# Substitutions in a minibinder against CUB and sushi domain-containing protein 3-like

Target, CUB and sushi domain-containing protein 3-like from Branchiostoma (possibly a single domain of it): MLWCWKLILVTTWMLHRHTGHAQEWGDCGGNITGQSSGFVHSPNYPGRYSNNLDCTWTIEVNEWEGVSLTPVSFNLEENFDWLGVYKKGVDNFISLGLFTGTNFTEKLVAWSHTIRLVFRTDYSYSEDGFKIHFEGNKITEKI

Starting binder, 73 residues: VKLSLAEREELYRISQKISAEVEPFLAEAARQGGMSAALLQQLIAFLERRAAQAESEDERRMYERRIRYFRAQ

The two are predicted to dock like this:
């Protein structure tokens, strides 16, 4: 009897870890560590995101790597809803870009092992949101 | 046309300012159990005054877009 529950828990745990291809983060924020690549997407993606979000993801790759971000899709309500991209500096986070509408279209290379994404939506219109691929790449000359 | 990082930062600053100015009205609507016609008119009138005081064309247009949103409610 009790070991049937353990099998159910193990099966559920395995399904949550590896039911798809690359791992994805789509809750409103979180700390992403121990991963060399994956995806971050807006809540409800591929459905519309909700109003009044304030989501922060911190992505930390290996300390000799830099984070690259490649937009898979990006559609926010222009000038209402924003995605900010920041890299970790010595004592603060430094802005690398602020994106709205459909203007995040090119790969962004941060030259930092730690990136912060800040997704803020207001009280009004929503759109299909975003999905961004992150990956760590070696930074042999810059760190 | 691509905006510079500085231009995007200014638009973001304006967007956040307007959202912060609207927030007290939305909080009052939540306390009332919804946006009353009276509260909605107060919010629109407030945004119209702010649009008239805008320091740039971008800021004025961003206020006007909020006004259009609330008038459609």
């Amino acid at each position: 009897m009790l070991w049937c529950w353990k099998l159910i828990l193990v099966t559920t745990w395995m399904l949550h870890r590896h039911t798809g291809h690359a791992q994805e983060w789509g809750d409103c924020g979180g700390n992403i560590t121990g991963q060399s690549s994956g995806f971050v997407h807006s809540p409800n993606y591929p459905g519309r995101y909700s109003n009044n979000l304030d989501c922060t993801w911190t992505i930390e790759v290996n300390e000799w790597e830099g984070v690259s971000l490649t937009p898979v899709s990006f559609n926010l309500e222009e000038n209402f809803d924003w995605l900010g991209v920041y890299k970790k500096g010595v004592d603060n986070f430094i802005s690398l870009g602020l994106f709205t509408g459909t203007n995040f279209t090119e790969k962004l290379v941060a030259w930092s092992h730690t990136i912060r994404l800040v997704f803020r939506t207001d009280y009004s219109y929503s759109e299909d949101g975003f999905k961004i691929h992150f990956e760590g790449n070696k930074i042999t000359e810059k760190i | 046309v691509k905006l510079s990082l500085a231009e995007r930062e200014e638009l973001y600053r304006i967007s956040q300012k307007i959202s912060a100015e609207v927030e007290p009205f939305l909080a009052e609507a939540a306390r009332q159990g919804g946006m009353s016609a009276a509260l909605l008119q107060q919010l629109i009138a407030f945004l119209e005054r702010r649009a008239a005081q805008a320091e740039s064309e971008d800021e004025r247009r961003m206020y006007e877009r909020r006004i259009r949103y609330f008038r459609a409610q």

The site on the target combined strand residues (W82, S95 to F99, R120) with two loop segments (E78 to F80, Y123 to Y125). Binder helix 1 ran across the strands to Y123, while helix 3 faced the loops. All structures and binding outcomes described here were computed, and none came from an assay. Each variant was made from, and compared with, the best design up to that point, termed the template. Substitutions always refer to the binder.

## Helix 1 and the opposing strands

The first variant combined Y12->F, V22->R and F70->L. Binder Y12 had rested on target W82 and L98 and hydrogen-bonded to R120, while binder V22 and F70 both touched target Y123. The resulting interface was predicted to bind far worse, and no reliable pose emerged. Loss of the tyrosine hydroxyl, or of the nonpolar fit around target Y123, could each have been responsible.

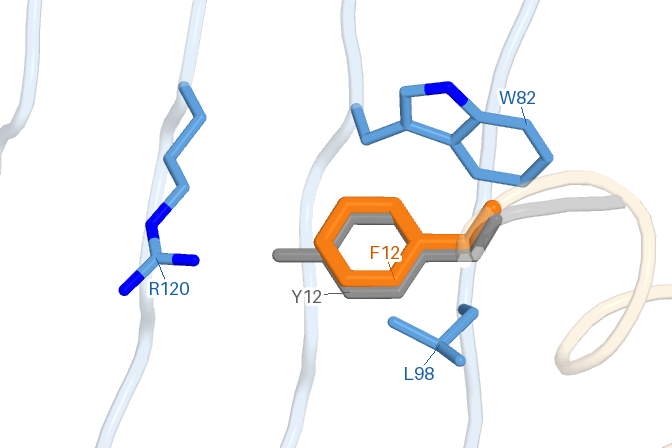
Y12->F near target W82, L98 and R120, overlaid on the template pose, with the old side chain gray, the new one orange and target residues blue. The close-ups each come from a single predicted structure, whose polar contacts are dashed; the discussion ignores those that don't recur across predictions.

R8->K, Y12->N and S15->H were introduced together. Binder R8 had lain against target L98 alongside binder Y12, and binder S15 had hydrogen-bonded to target W82 and the N79 backbone. Affinity was expected to decrease sharply, and the binder could not be placed with confidence. Asparagine offered little to replace an aromatic ring and histidine may have crowded the serine site, but the effects were not separable.

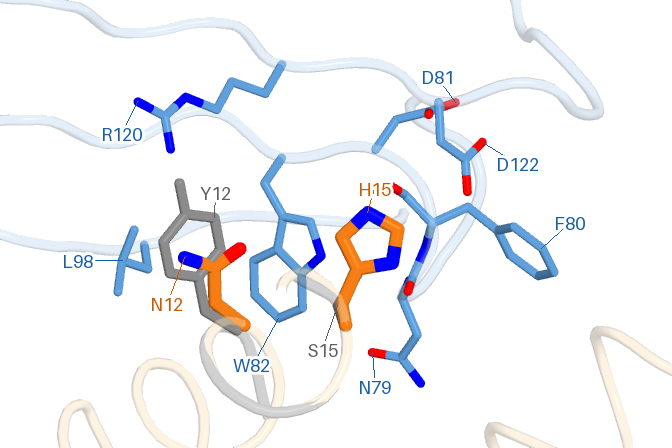
S15->H and Y12->N overlaid on the template pose, near target N79, W82, L98 and R120.

L5->N altered a leucine that sat against target G97. This variant was predicted to lose affinity, and its pose was uncertain. Glycine leaves the flat backbone of a strand exposed, and a short polar amide probably covered that surface less well than leucine.

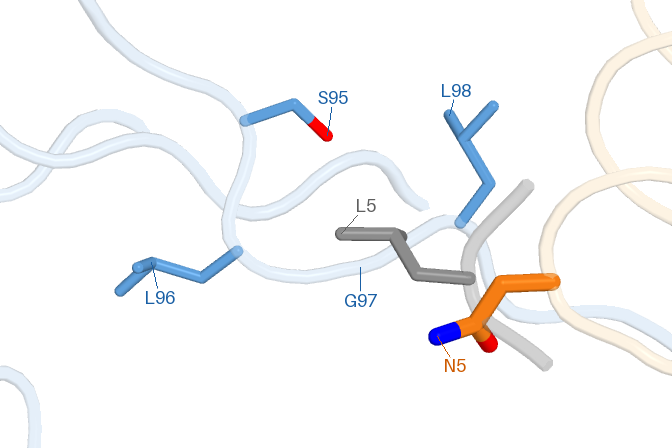
L5->N beside target S95, L96, G97 and L98.

The next variant carried E9->L, Q16->R and R66->Y. Binder E9 had contacted target L98, binder Q16 had grazed target W82 and R120, and binder R66 had lain on target F80 while hydrogen-bonding to the N79 backbone. Its computed binding was weaker than that of the template, with no dependable pose. A positive charge near target R120 and the loss of the arginine hydrogen bond were both plausible causes.

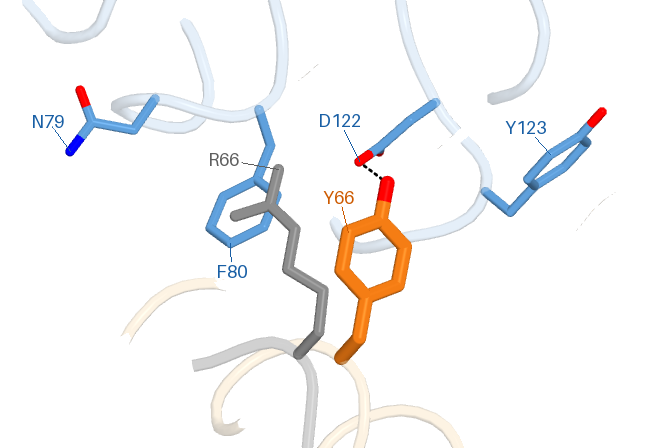
R66->Y among target N79, F80, D122 and Y123.

L5->T and Q16->M changed the contact with target G97 and the marginal one with target W82 and R120. The pair impaired predicted binding and left the placement unresolved. Threonine, like asparagine, is smaller and more polar than leucine, although the methionine could also have accounted for the decline.

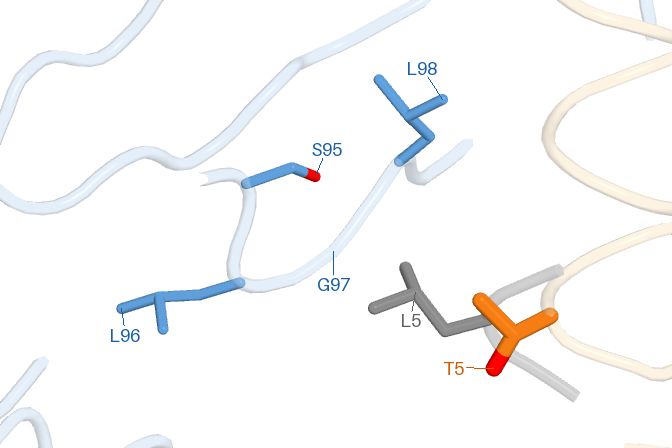
L5->T beside the target strand from S95 to L98.

L11->F, Q16->G and R65->L were then combined. Binder L11 had leaned on target W82, which binder Q16 only brushed. Binder R65 had formed a salt bridge with target E77, hydrogen-bonded to the E78 backbone and touched F80. In the modelled complex, the variant bound far less favorably and lacked a trustworthy pose. Leucine could make neither polar interaction, glycine tends to destabilize helices, and phenylalanine added bulk, so no single cause could be assigned.

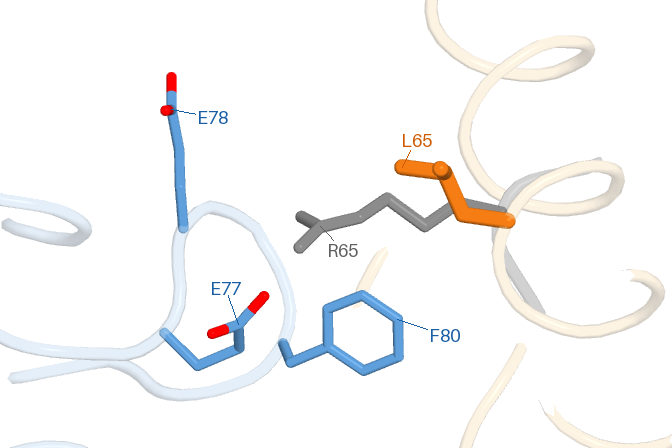
R65->L overlaid on the template pose, near target E77, E78 and F80.

Q16->M was also examined alone, at the fringe of target W82 and R120. The interface was predicted to bind worse, again without a well-defined pose. The slight contacts of the original glutamine did not explain this result.

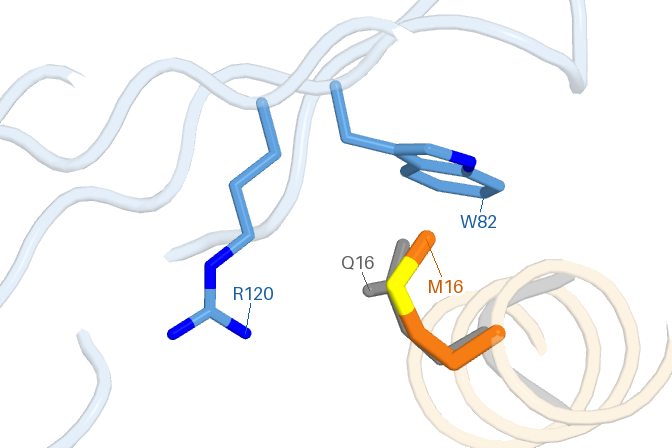
Q16->M near target W82 and R120.

## The loops bearing target F80 and Y123

Y12->Q, R66->Y and Y69->R involved both helices. Binder Y12 had engaged target W82, L98 and R120, and binder R66 target N79 and F80. Binder Y69 had spread across target Y123, S124 and Y125, with a hydrogen bond to the Y123 backbone. A large decrease in affinity was predicted, and no convincing pose was found. Replacing two well-connected rings with flexible polar chains probably removed much of the contact surface, though neither change was isolated.

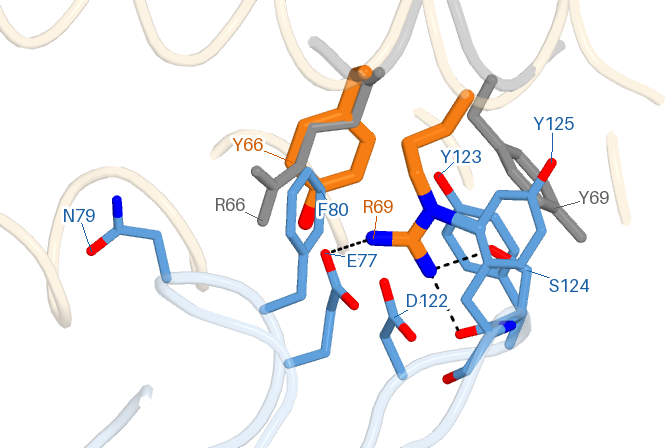
Y69->R and R66->Y near target N79, F80 and Y123 to Y125.

L26->N was paired with R66->Y, changing a nonpolar contact with target Y123 and the arginine contact with target N79 and F80. The variant lost affinity in the prediction, and its orientation remained in doubt. Asparagine may have been a poor partner for the tyrosine ring, but R66->Y had now appeared in three weakened variants and was equally suspect.

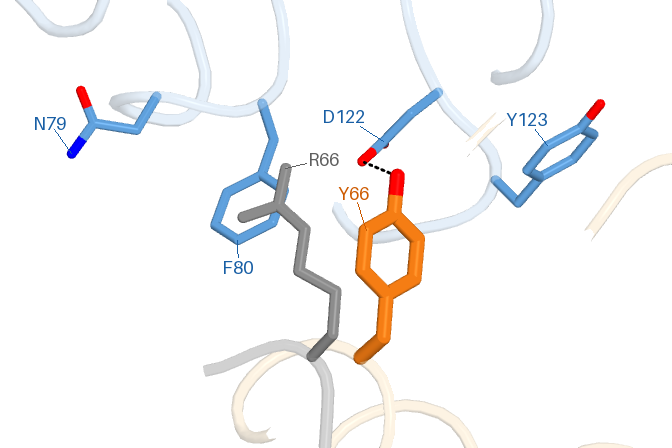
R66->Y near target N79, F80, D122 and Y123.

L26->Y alone placed an aromatic residue where leucine had met target Y123. Computed binding was much weaker than that of the template, and the binder had no secure placement. The larger, more rigid side chain may not have fitted there. Together with the asparagine variant, this suggested a preference for a moderately sized aliphatic residue.

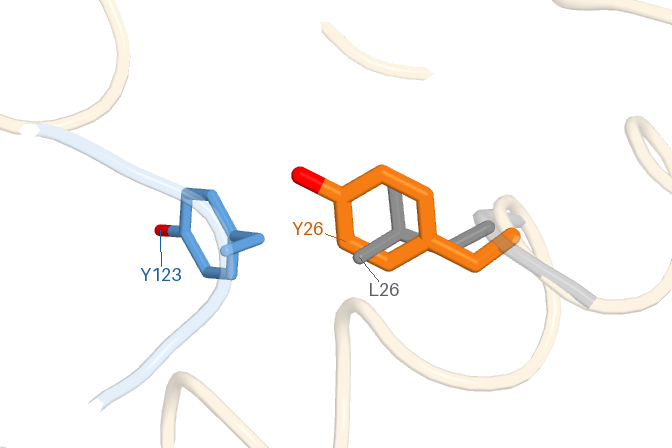
L26->Y overlaid on the template pose, next to target Y123.

R66->F exchanged the arginine that lay on target F80 and hydrogen-bonded to the N79 backbone. It severely impaired predicted binding and yielded no reliable pose. Arginine can lay its aliphatic stem on a ring while its tip donates hydrogen bonds, and phenylalanine probably could not fill this double role. The tyrosine variants were consistent with that reading, although their declines were smaller.

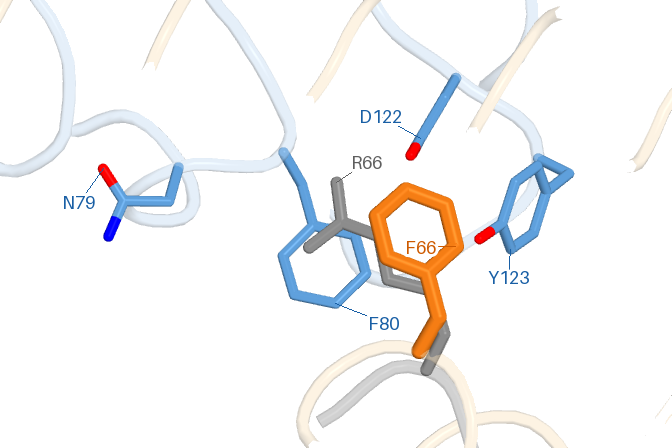
R66->F overlaid on the template pose, among target N79, F80, D122 and Y123.

## The surface around target W82 and L98

L11->F, Y12->F and F70->W altered two residues touching target W82 and one touching target Y123. In the modelled complex, this variant bound far less favorably than the template, and its pose was undetermined. Two side chains grew and the hydroxyl that could bond to target R120 disappeared, so either crowding or the missing bond may have mattered.

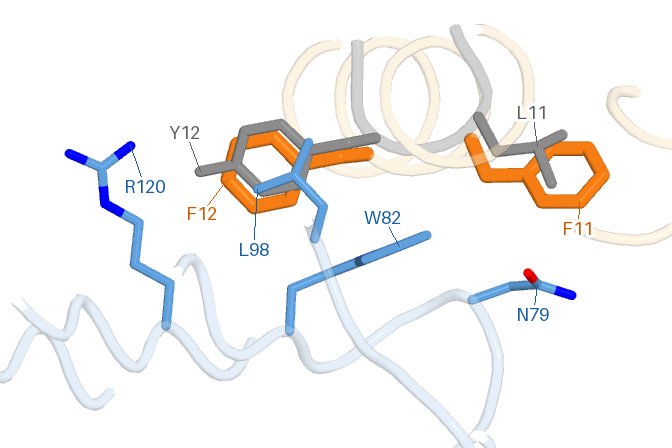
Y12->F and L11->F near target N79, W82, L98 and R120.

Y12->W, S15->L and M62->T came next. Binder Y12 and S15 had both contacted target W82, with hydrogen bonds to target R120 and to W82 and N79, respectively. Binder M62 had only skimmed target N79. The interface was predicted to bind far worse and could not be modelled with confidence. Larger side chains may have crowded target W82. Every variant lacking binder Y12 had fared very poorly, but each also carried other substitutions.

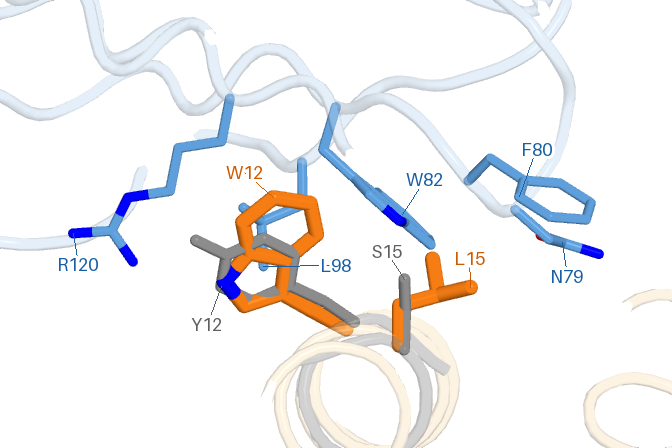
Y12->W and S15->L overlaid on the template pose, near target N79, F80, W82, L98 and R120.

R8->Q and S19->K changed the arginine lying on target L98 and a serine just within reach of target D122 and Y123. Affinity was expected to increase greatly, and this variant became the template. Binder Q8 kept the contact with target L98 and added a hydrogen bond to its backbone, while binder K19 touched target D122 and bonded to the T121 backbone. Elsewhere, binder M62 settled against target N79 and F80, and binder R66 formed a salt bridge with target E77. Binder S15 and R66 lost their bonds to the target N79 backbone. The new backbone hydrogen bonds may have anchored helix 1, but this variant alone could not apportion the gain.

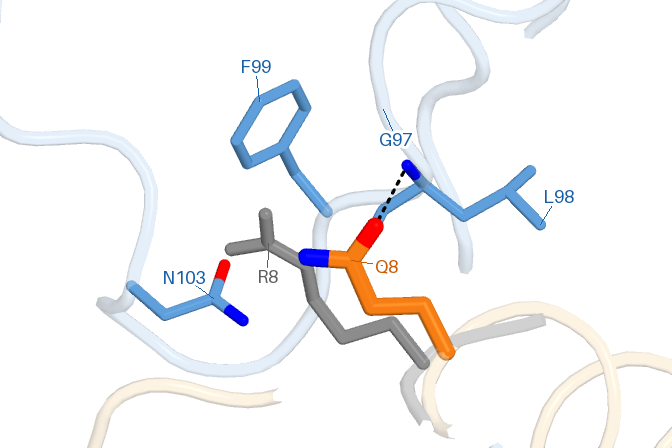
R8->Q near target G97, L98, F99 and N103.

## Helix 3 and the interface rim

R65->Q replaced an arginine that, in this template, touched target F80 and formed a salt bridge with target E77. The variant gained predicted affinity and was adopted as the template. Binder Q65 contacted target N79 and F80 and hydrogen-bonded to N79. Binder S15 and R66 regained their bonds to the target N79 backbone, and binder Y69 its bond to the target Y123 backbone. Binder R66 gave up salt bridges with target E77 and D122, and binder M62 left target F80. A shorter, neutral hydrogen-bonding side chain apparently suited this loop better than the ion pair, and the earlier leucine could have supplied neither.

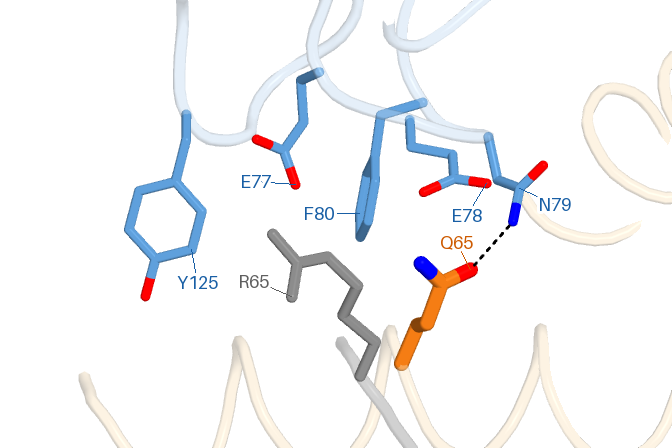
R65->Q near target E77, E78, N79, F80 and Y125.

Q8->R restored the original residue in place of the glutamine bonded to the target L98 backbone. Its computed binding was far weaker than that of the template, so Q8 was retained. The arginine only brushed target W82, L98, F99 and N103. Among other shifts, binder S15 moved from target W82 toward F80, and both it and binder Q65 lost hydrogen bonds to target N79. This single reversal indicated that Q8 mattered, probably because its amide matched the strand backbone.

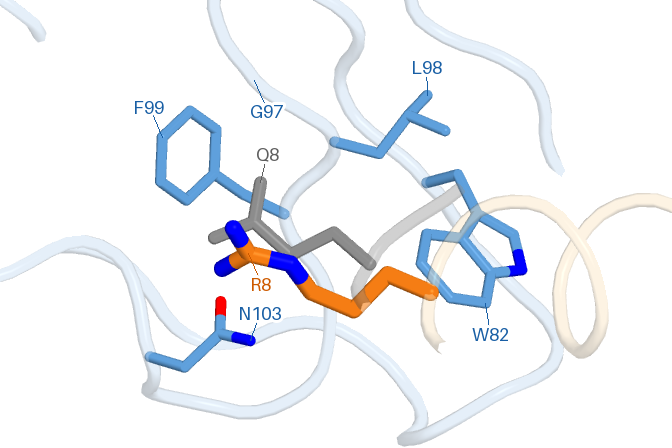
Q8->R near target W82, L98, F99 and N103.

L5->F, R66->L and F70->E changed the residues that had contacted target G97, target N79 and F80, and target Y123, respectively. The combination impaired predicted binding and was not carried forward. Binder F5 spread over target S95 to G97, binder L66 touched target F80 and Y123, and binder E70 touched and hydrogen-bonded to target Y123. However, position 66 no longer bonded to the target N79 backbone, and binder S15 and K19 lost contact with target W82 and D122, respectively. The broader contacts did not appear to offset these losses, although no substitution could be singled out.

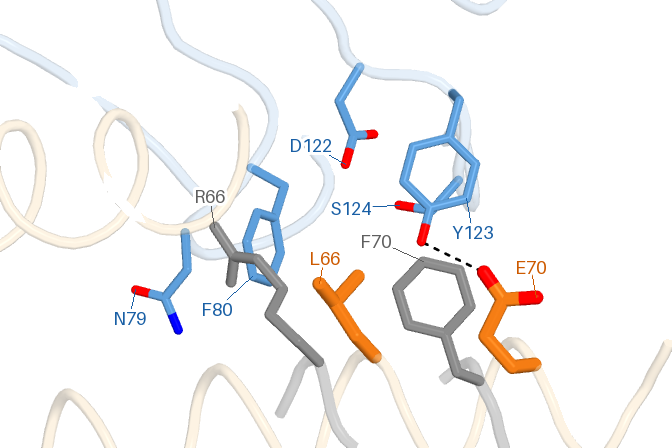
R66->L and F70->E near target N79, F80, Y123 and S124.

S15->N, K19->S and A30->E were made together. Binder S15 had hydrogen-bonded to target W82 and the N79 backbone, binder K19 had touched target D122, and binder A30 had no stable target contact. In the modelled complex, this variant bound more favorably, and it became the template. Binder N15 lay against target W82 without either hydrogen bond, binder S19 and E30 made no persistent contact, and binder L5 left target G97. The contacts did not explain the gain, but the result suggested that K19 was dispensable.

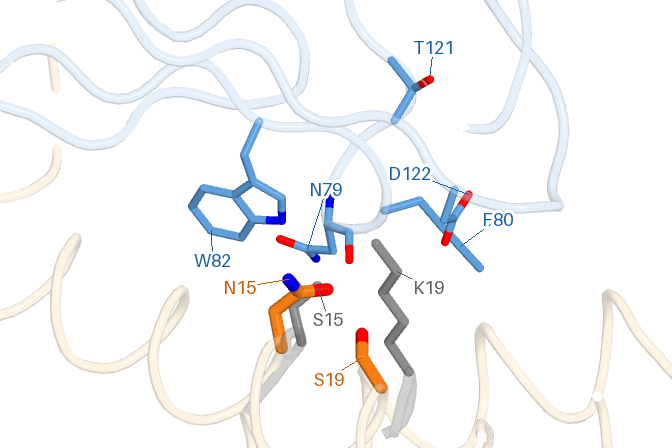
S15->N and K19->S near target N79, F80, W82, T121 and D122.

Q16->L and Y69->F changed a glutamine that grazed target R120 and the tyrosine that covered target Y123 to Y125 and bonded to the Y123 backbone. The interface was predicted to bind about as well as before, and the template was kept. Binder L16 had no lasting target contact, while binder F69 retained all three ring contacts without the hydrogen bond. The ring therefore seemed more important than its hydroxyl, unless the two substitutions offset each other.

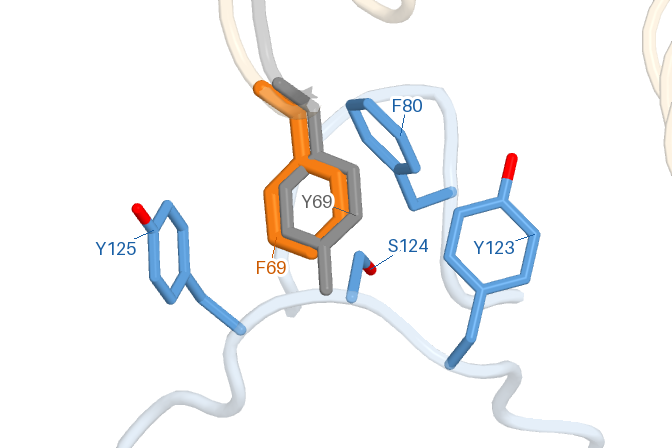
Y69->F near target F80, Y123, S124 and Y125.

## The complete interface

The best design overall carried R8->Q, S15->N, A30->E and R65->Q, with position 19 back to serine. It was predicted to bind far better than the starting binder, and its interface was modelled with confidence.

Final binder: VKLSLAEQEELYRINQKISAEVEPFLAEAERQGGMSAALLQQLIAFLERRAAQAESEDERRMYEQRIRYFRAQ

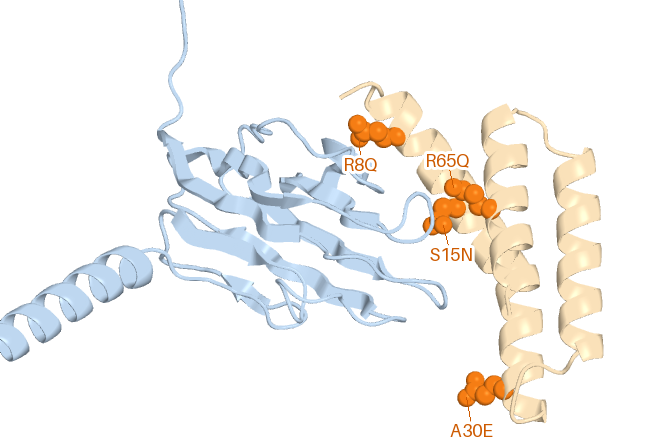
The final complex, with the target pale blue, the binder pale orange and side chains that differ from the start shown as orange spheres.

On the target strands, the predictions favored glutamine at binder position 8, hydrogen-bonded to the target L98 backbone. They also favored keeping binder L5, which finally rested on target L96, and binder Y12, which covered target W82 and L98 and bonded to R120. The evidence for Y12 came only from combined substitutions. Binder E9 and L11 completed this face, along with a small polar residue, serine or asparagine, at position 15.

At the target N79 and F80 loop, the predictions favored a neutral amide at binder position 65 and arginine at 66, with binder M62 alongside. Around target Y123, the preferred design kept nonpolar binder V22, L26 and F70, and an aromatic ring at 69, where phenylalanine appeared to serve as well as tyrosine.

Single substitutions argued against asparagine at binder position 5, arginine at 8, methionine at 16, tyrosine at 26 and phenylalanine at 66. Overall, the predictions favored well-placed amides and retention of the existing nonpolar contacts over added bulk or additional salt bridges.